# Reading a minibinder interface on FliS

The target is FliS from Cellvibrionaceae, a flagellar secretion chaperone.

Target sequence: MFYGSGSAAAQYQRNNSYSALDASPHKLISLLMGGALDRLAKAKGHAERGEHEQRSRFIGKATEMIDCLRESLDHKHNPDMTRDLEQLYDYMTFRLFSANAENSPAMIEEVYSLLHGIYAAWQEIEA

The site is mostly helical. A hydrophobic patch formed by P25, L28, L31, L32, M65 and C68 is bordered by the charged residues R39, K61, E64, D67 and E71, and a neighboring loop supplies S19, L21, A23 and S24.

The starting design is a minibinder of 65 residues: SRIEVLIIYVLHKLGELDLDKVEEVLKKQGFSDELTKKVIDDLEEHEGEDSSKEEIKERVEKVFQ

The predicted pose of the binder on its target:
């Protein structure tokens, strides 16, 4: 588990299988990733249409969510891989700053593709 | 556990969790009613503010005190 969700996962044990809301740490991370991907897709669309204020706003929102993902990493377990993932998140936020400054839908798409790969791998991990 | 609350604060700020969902998530995670109330009261008190990452982290620390 690459995020600081290990102890929270241990506290998640519940007998209520009928609840529609999954509140696990795994799900919270999934919501962050999915939310960031949604904002990146919107930012790309706005960039393509020349809607610069909306592009910047959605890039900003995605950046906040990626920063939260970075803050959530648990370096105590598997520190080499966690460091690599932290550097990848740092690259993403730097790349988004550049994408916004250059009005580049392609740079937004690059970050989207990177995050989507992380998201897909995360979804394959059991909660 | 502070990390889980931090994630919830960010998700709420950005519109991914409304207050009813925040309360439900905290209760399902096994947080006390006291902590749950502190989080909900804090989020309501600061609704609409554009809080910085540092301000959100400080508020999370305070609800655990």

Its helix 1 lies along the patch, helix 2 meets the target loop, and helix 4 reaches the acidic edge. All structures and binding outcomes here are computed predictions, and none comes from an experiment. Each step ranks a variant against the baseline, meaning the best design so far.

## Helix 1, helix 2 and their adjoining loops

Problem 1. Binder E16 rests against target R39 and forms a salt bridge with it. Binder K28 touches target A23 and hydrogen-bonds to target S19 and the L21 backbone. What does E16L+K28Q do?

Solution. The pair is computed to be unfavorable, and the variant cannot be placed reliably on the target. Lost polar contacts are a plausible cause, but neither mutation can be singled out.

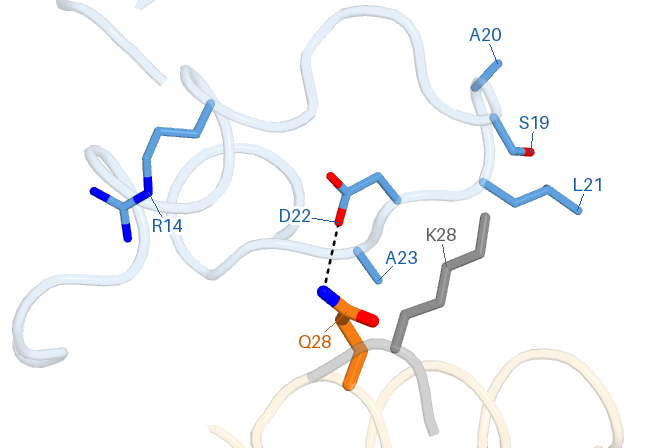
K28Q near target S19, L21 and A23, with the old side chain in gray, the new one in orange and target residues in blue. Throughout, dashed lines are the polar contacts of just the one model drawn; only those that persist from model to model count as bonds in the text.

Problem 2. Binder Q29, on helix 2, touches target A23 and hydrogen-bonds to its backbone, while the binder's loop residue G30 has no lasting contact. How does Q29L+G30Y fare?

Solution. It is computed to be about neutral, so the baseline stays. L29 lies against target A23, S24 and P25, Y30 finds no partner, and binder E4 now touches target L28. Added packing may offset the missing hydrogen bond.

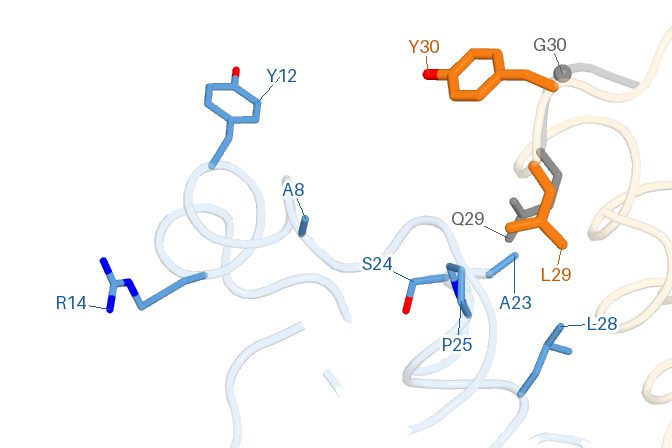
Q29L+G30Y with target A23, S24, P25 and L28.

Problem 3. On helix 1, binder I7 sits among target L28, L32 and C68. What follows from exchanging it for an isomer, I7L?

Solution. The mutation is computed to be strongly unfavorable, with no dependable bound structure. Leucine is similarly hydrophobic but branches farther from the backbone, so this spot probably selects for shape.

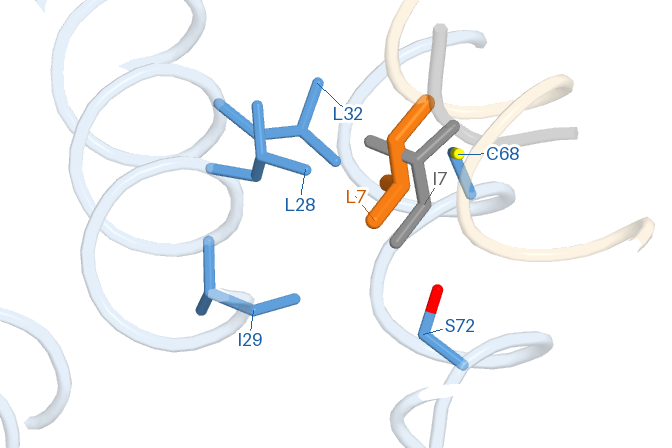
I7L among target L28, L32 and C68.

Problem 4. Farther along helix 1, binder L14 contacts target K61 and M65, and its backbone hydrogen-bonds to target R39. What is the effect of L14F?

Solution. L14F is computed to be favorable and enters the baseline. F14 keeps those contacts and also reaches target E64. Its broad ring likely covers more of the methionine and the carbon stems of the charged side chains.

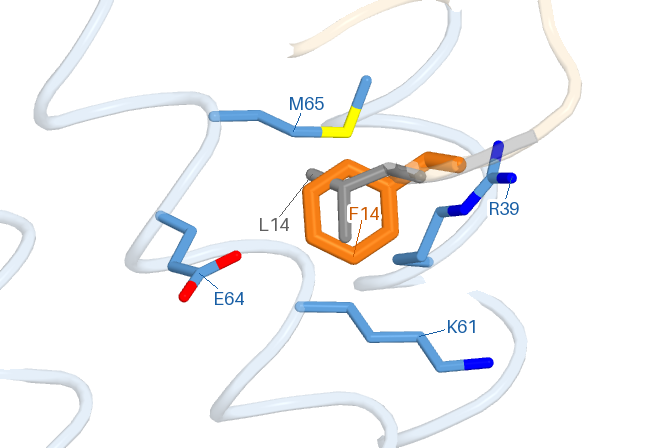
L14F with target R39, K61, E64 and M65.

Problem 5. In the loop after helix 1, binder E16 pairs with the positive charge of target R39. How does E16N compare?

Solution. This step is computed to be strongly unfavorable. N16 hydrogen-bonds to R39, and binder K28 loses its bond to the target L21 backbone. A shorter, neutral amide appears to be a poor substitute for a carboxylate beside arginine.

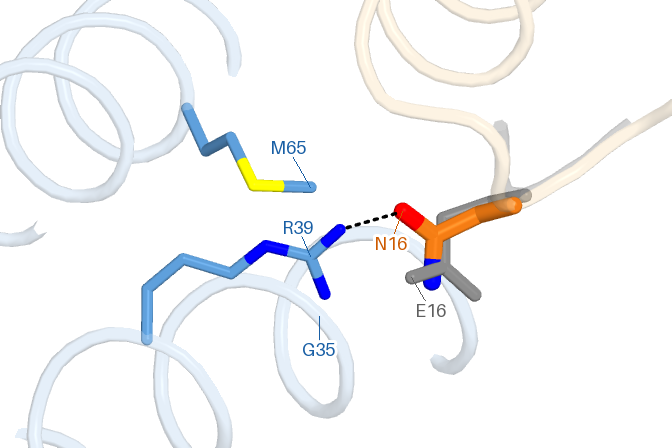
E16N near target G35, R39 and M65.

Problem 6. Binder E24, on helix 2, leans on target L21. What happens when E24D shortens it?

Solution. Predicted binding is essentially unchanged, and the mutation is not kept. D24 has no persistent contact, binder K28 loses its bond to the target L21 backbone, and binder K53 now touches target E64. The packing of E24 seems to matter little.

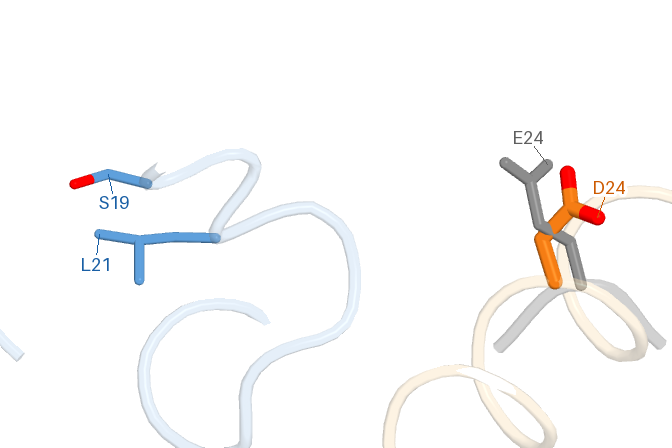
E24D with target S19 and L21.

Problem 7. The ring of binder F14 lies against target K61, E64 and M65. What comes of adding a hydroxyl through F14Y?

Solution. Tyrosine is computed to be unfavorable. It preserves the contacts and adds a hydrogen bond to target E64, so contacts alone do not explain the result. Stripping water from the hydroxyl may cost more than the bond returns.

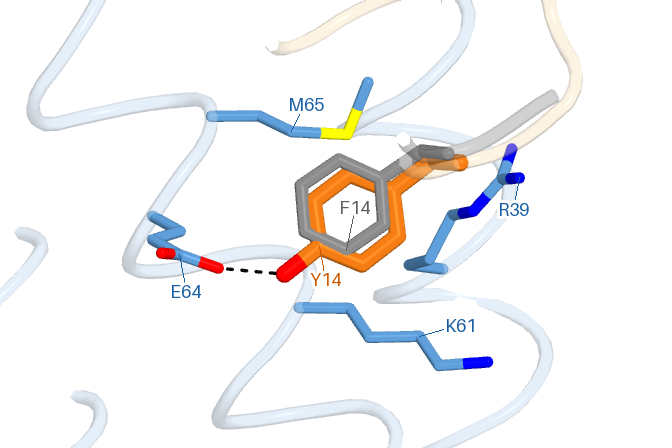
F14Y beside target R39, K61, E64 and M65.

Problem 8. Binder L6, on helix 1, only grazes target C68 and E71, while F14 covers target K61, E64 and M65. Where does L6N+F14K rank?

Solution. Together they are computed to be strongly unfavorable, and no clear binding arrangement emerges. Lysine could be repelled by target R39 and K61, and asparagine could weaken the helix, but this step cannot separate the effects.

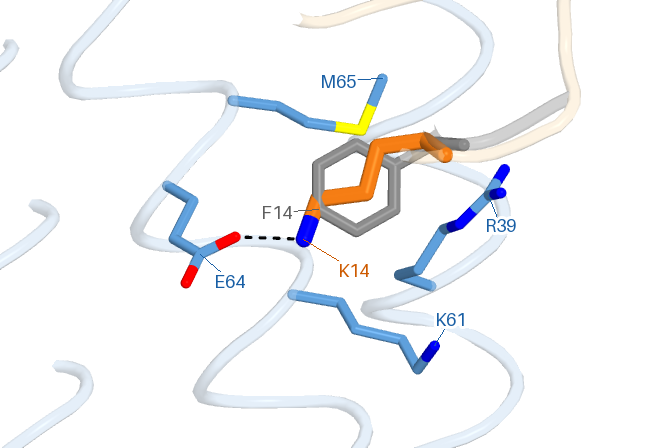
F14K with target R39, K61, E64 and M65.

Problem 9. Near the start of helix 1, binder E4 just brushes target P25. What does E4I do?

Solution. E4I is computed to be strongly favorable and joins L14F in the baseline. I4 settles against target P25 and L28. Binder Q29 also gains contact with P25, while binder I8 leaves L28. A branched hydrocarbon probably suits this nonpolar surface much better than a carboxylate does.

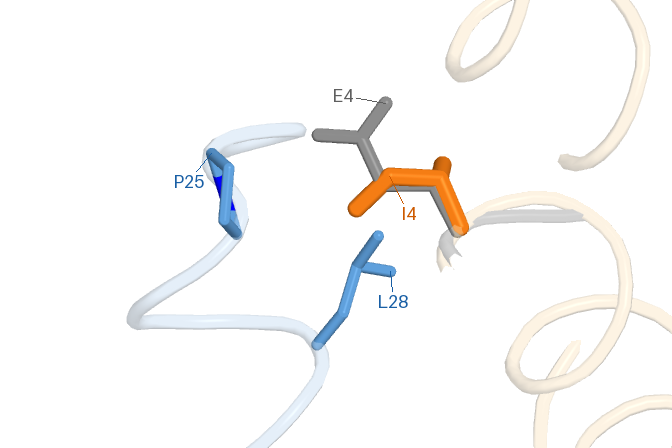
E4I beside target P25 and L28.

## The target loop and the surface around M65

Problem 10. Binder K21, on helix 2, makes only glancing contact with target L21. Does reversing its charge with K21E matter?

Solution. The reversal is computed to be roughly neutral, leaving the baseline as it is. E21 rests on target L21 and binder I3 reaches target E71, while binder I7 loses target L28. These shifts may cancel.

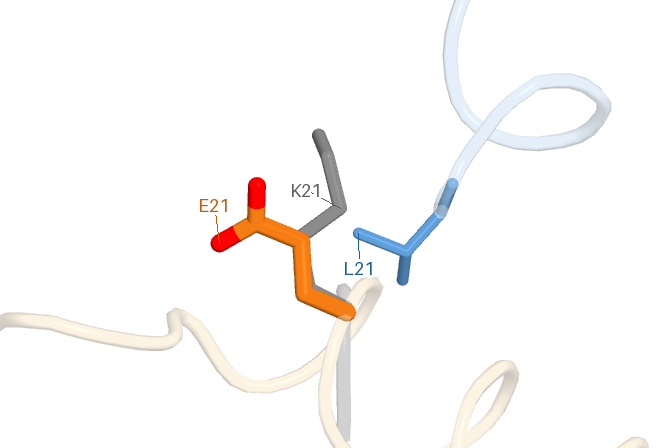
K21E beside target L21, with the old binder superimposed on the new pose.

Problem 11. Binder F14 spans target K61, E64 and M65, with its backbone bonded to target R39. How does F14R fare among these charges?

Solution. Arginine is computed to be strongly unfavorable, and the complex has no trustworthy geometry. Although it could in principle pair with E64, it gives up the nonpolar ring and brings positive charge near R39 and K61, which likely weighs more.

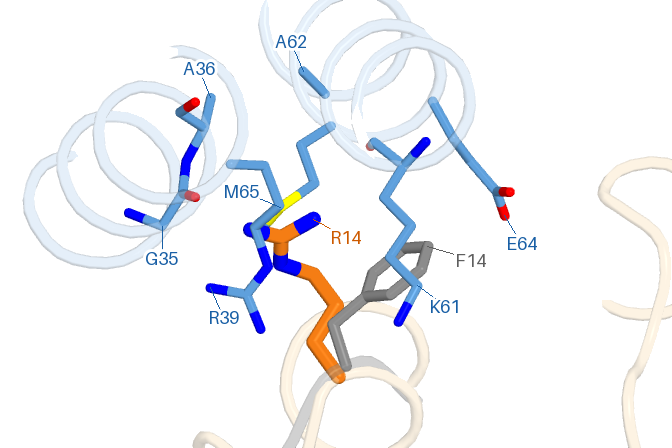
F14R laid onto the earlier design's pose, among target R39, K61, E64 and M65.

Problem 12. Binder E24 touches target L21, and binder G30 has no regular partner. What is expected of E24K+G30K?

Solution. The combination is computed to be unfavorable. Neither lysine holds a target contact, and binder K28 gains target A20 while losing its bond to the L21 backbone. E24D shed the same contacts without penalty, so the added positive charge or the loss of a flexible loop glycine may be responsible.

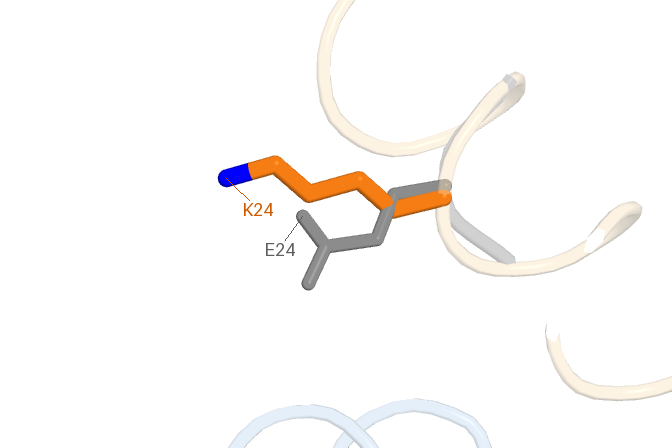
E24K, with the old binder superimposed on the new pose and no target residue near enough to draw.

## The charged rim from R39 to E71

Problem 13. On helix 1, binder K13 lies along target E64 and forms a salt bridge with it. What does K13R, which keeps the charge, do?

Solution. It is computed to be strongly unfavorable. R13 retains the salt bridge but loses the packing, a small change that hardly explains so large an effect. The slimmer lysine may simply fit better.

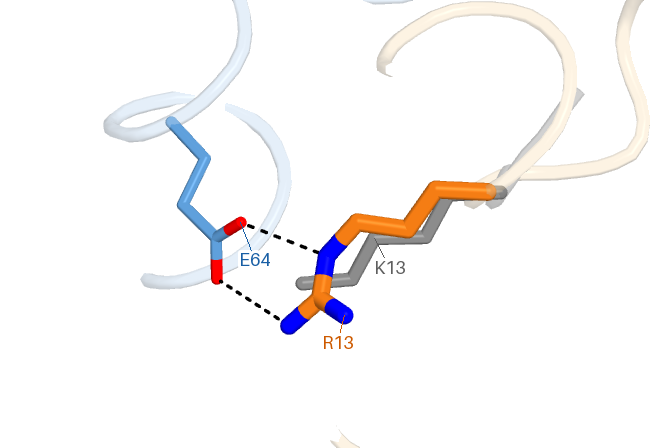
K13R beside target E64.

Problem 14. Binder K53, on helix 4, forms salt bridges with target D67 and E71, and F14 contacts target K61, E64 and M65. How does F14Y+K53R compare?

Solution. This variant is computed to be strongly unfavorable. Y14 again adds a hydrogen bond to E64, while R53 touches and pairs with D67 but lets go of E71. Given step 7, tyrosine probably contributes, and the share due to arginine is unknown.

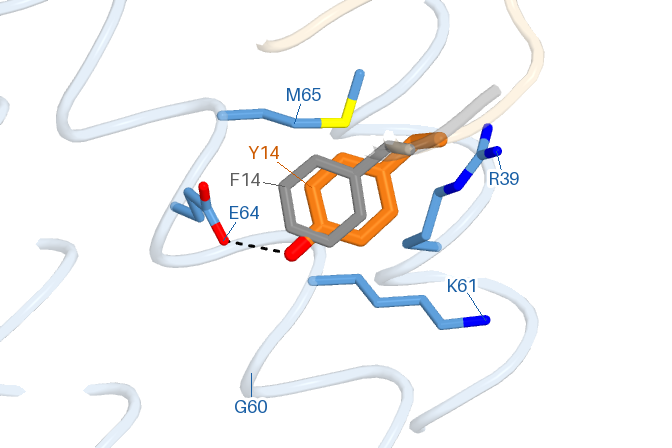
F14Y near target R39, G60, K61, E64 and M65.

Problem 15. Binder K13 meets target E64 through both packing and charge. What happens when K13G removes the side chain?

Solution. The removal is computed to be strongly unfavorable. G13 makes no stable contact, and binder I4 slips off target P25. Glycine likely loosens helix 1 as well as forfeiting the salt bridge. Taken with K13R, this suggests a preference for lysine itself.

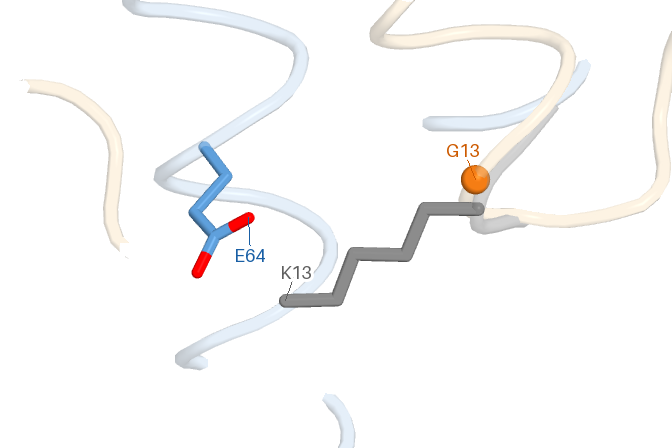
K13G with target E64.

Problem 16. Binder E16 holds target R39 by a salt bridge. What does an aromatic ring, E16Y, do in this loop?

Solution. E16Y is computed to be strongly unfavorable. Y16 lies against target G35, R39 and M65 and hydrogen-bonds to R39, which binder F14 now presses against too. As with E16N, neutral contacts apparently cannot replace the charge pair.

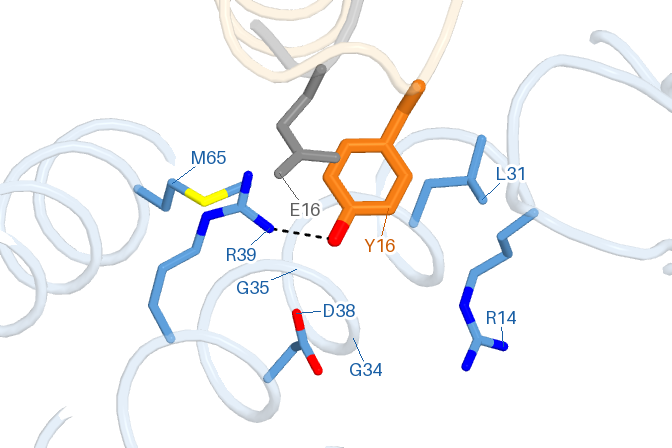
E16Y among target G35, R39 and M65.

Problem 17. Binder F14 still covers target K61, E64 and M65. How does F14Y alone behave now that the baseline includes E4I?

Solution. Here it is computed to be strongly unfavorable. The hydroxyl bonds to E64 as before, but binder K13 stops packing against E64 and binder K28 loses its bond to the target L21 backbone. A polar tip seems unwelcome on this ring, and it could account for step 14 by itself.

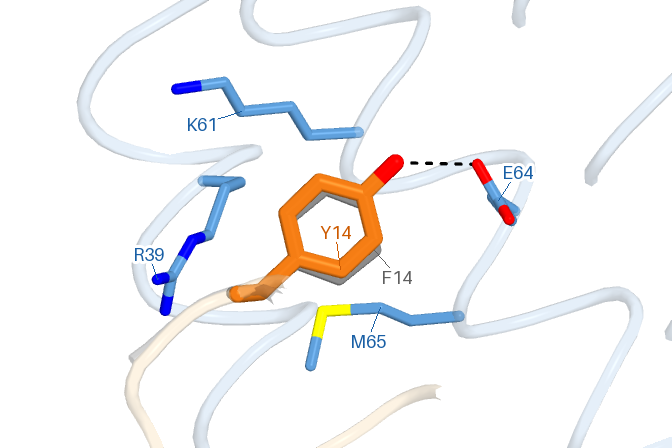
F14Y with target R39, K61, E64 and M65.

Problem 18. Binder L11, on helix 1, nestles against target L31 and L32, and E16 pairs with target R39. What is the effect of L11Y+E16W?

Solution. The larger side chains are computed to be strongly unfavorable, leaving the binder without a well-defined placement. Tyrosine may crowd the leucine patch, and tryptophan cannot make the salt bridge. Either might be enough.

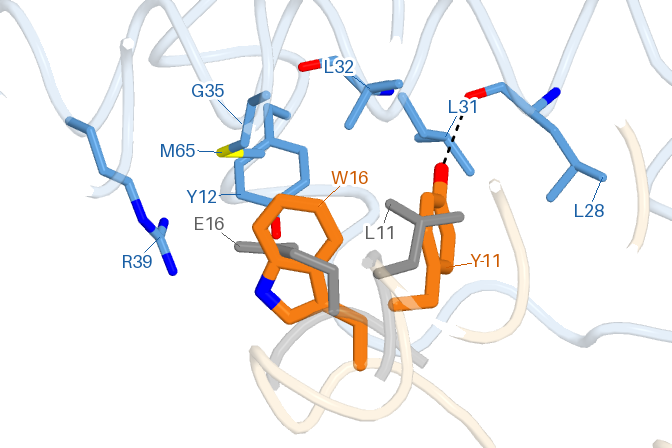
L11Y+E16W near target L28, L31, L32 and R39.

Problem 19. Binder K21 skims target L21, while binder K53 forms salt bridges with target D67 and E71. Where does K21E+K53L rank?

Solution. The pair is computed to be favorable and becomes the baseline. E21 rests on target L21 and L53 on target D67, while binder K13 keeps only its salt bridge to target E64. Since K21E alone was neutral in step 10, the gain likely comes from K53L, by itself or together with E21. The contacts do not show why giving up salt bridges helps, though leucine might steady helix 4.

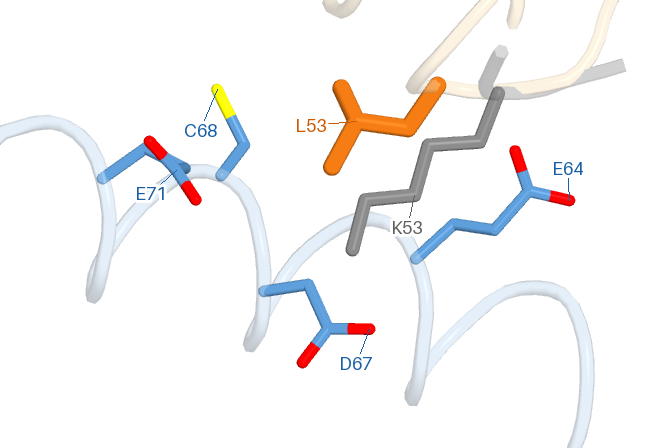
K53L near target E64, D67, C68 and E71.

## The whole interface

The best design in the series carries E4I+L14F+K21E+K53L. It is computed to be far more favorable than the start, and its interface is predicted with confidence.

Final sequence: SRIIVLIIYVLHKFGELDLDEVEEVLKKQGFSDELTKKVIDDLEEHEGEDSSLEEIKERVEKVFQ

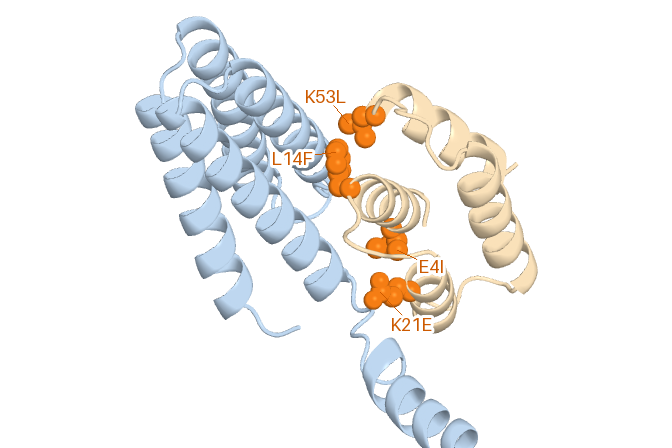
The final complex, with the target in pale blue, the binder in pale orange and side chains that differ from the start as orange spheres.

The predictions favor a hydrophobic face on binder helix 1: isoleucine at position 4 against target P25, isoleucine at 7 against target L28 and L32, and phenylalanine at 14 across target K61, E64 and M65. Binder L11 completes this face, although it is never varied alone. Similar side chains are not interchangeable here, since leucine at 7 and tyrosine at 14 both lower predicted binding.

At the rim, the predictions favor binder K13 opposite target E64 and binder E16 opposite target R39. Binder position 53 does not need its charge, and leucine is preferred there, at least alongside E21. Helix 2 appears more tolerant at positions 21, 24 and 29, though lysines placed together at 24 and loop position 30 are disfavored.

The mutations to avoid, by these predictions, are those that put a hydroxyl or positive charge at binder position 14, replace K13 with arginine or glycine, or neutralize E16, even when the replacement makes additional contacts.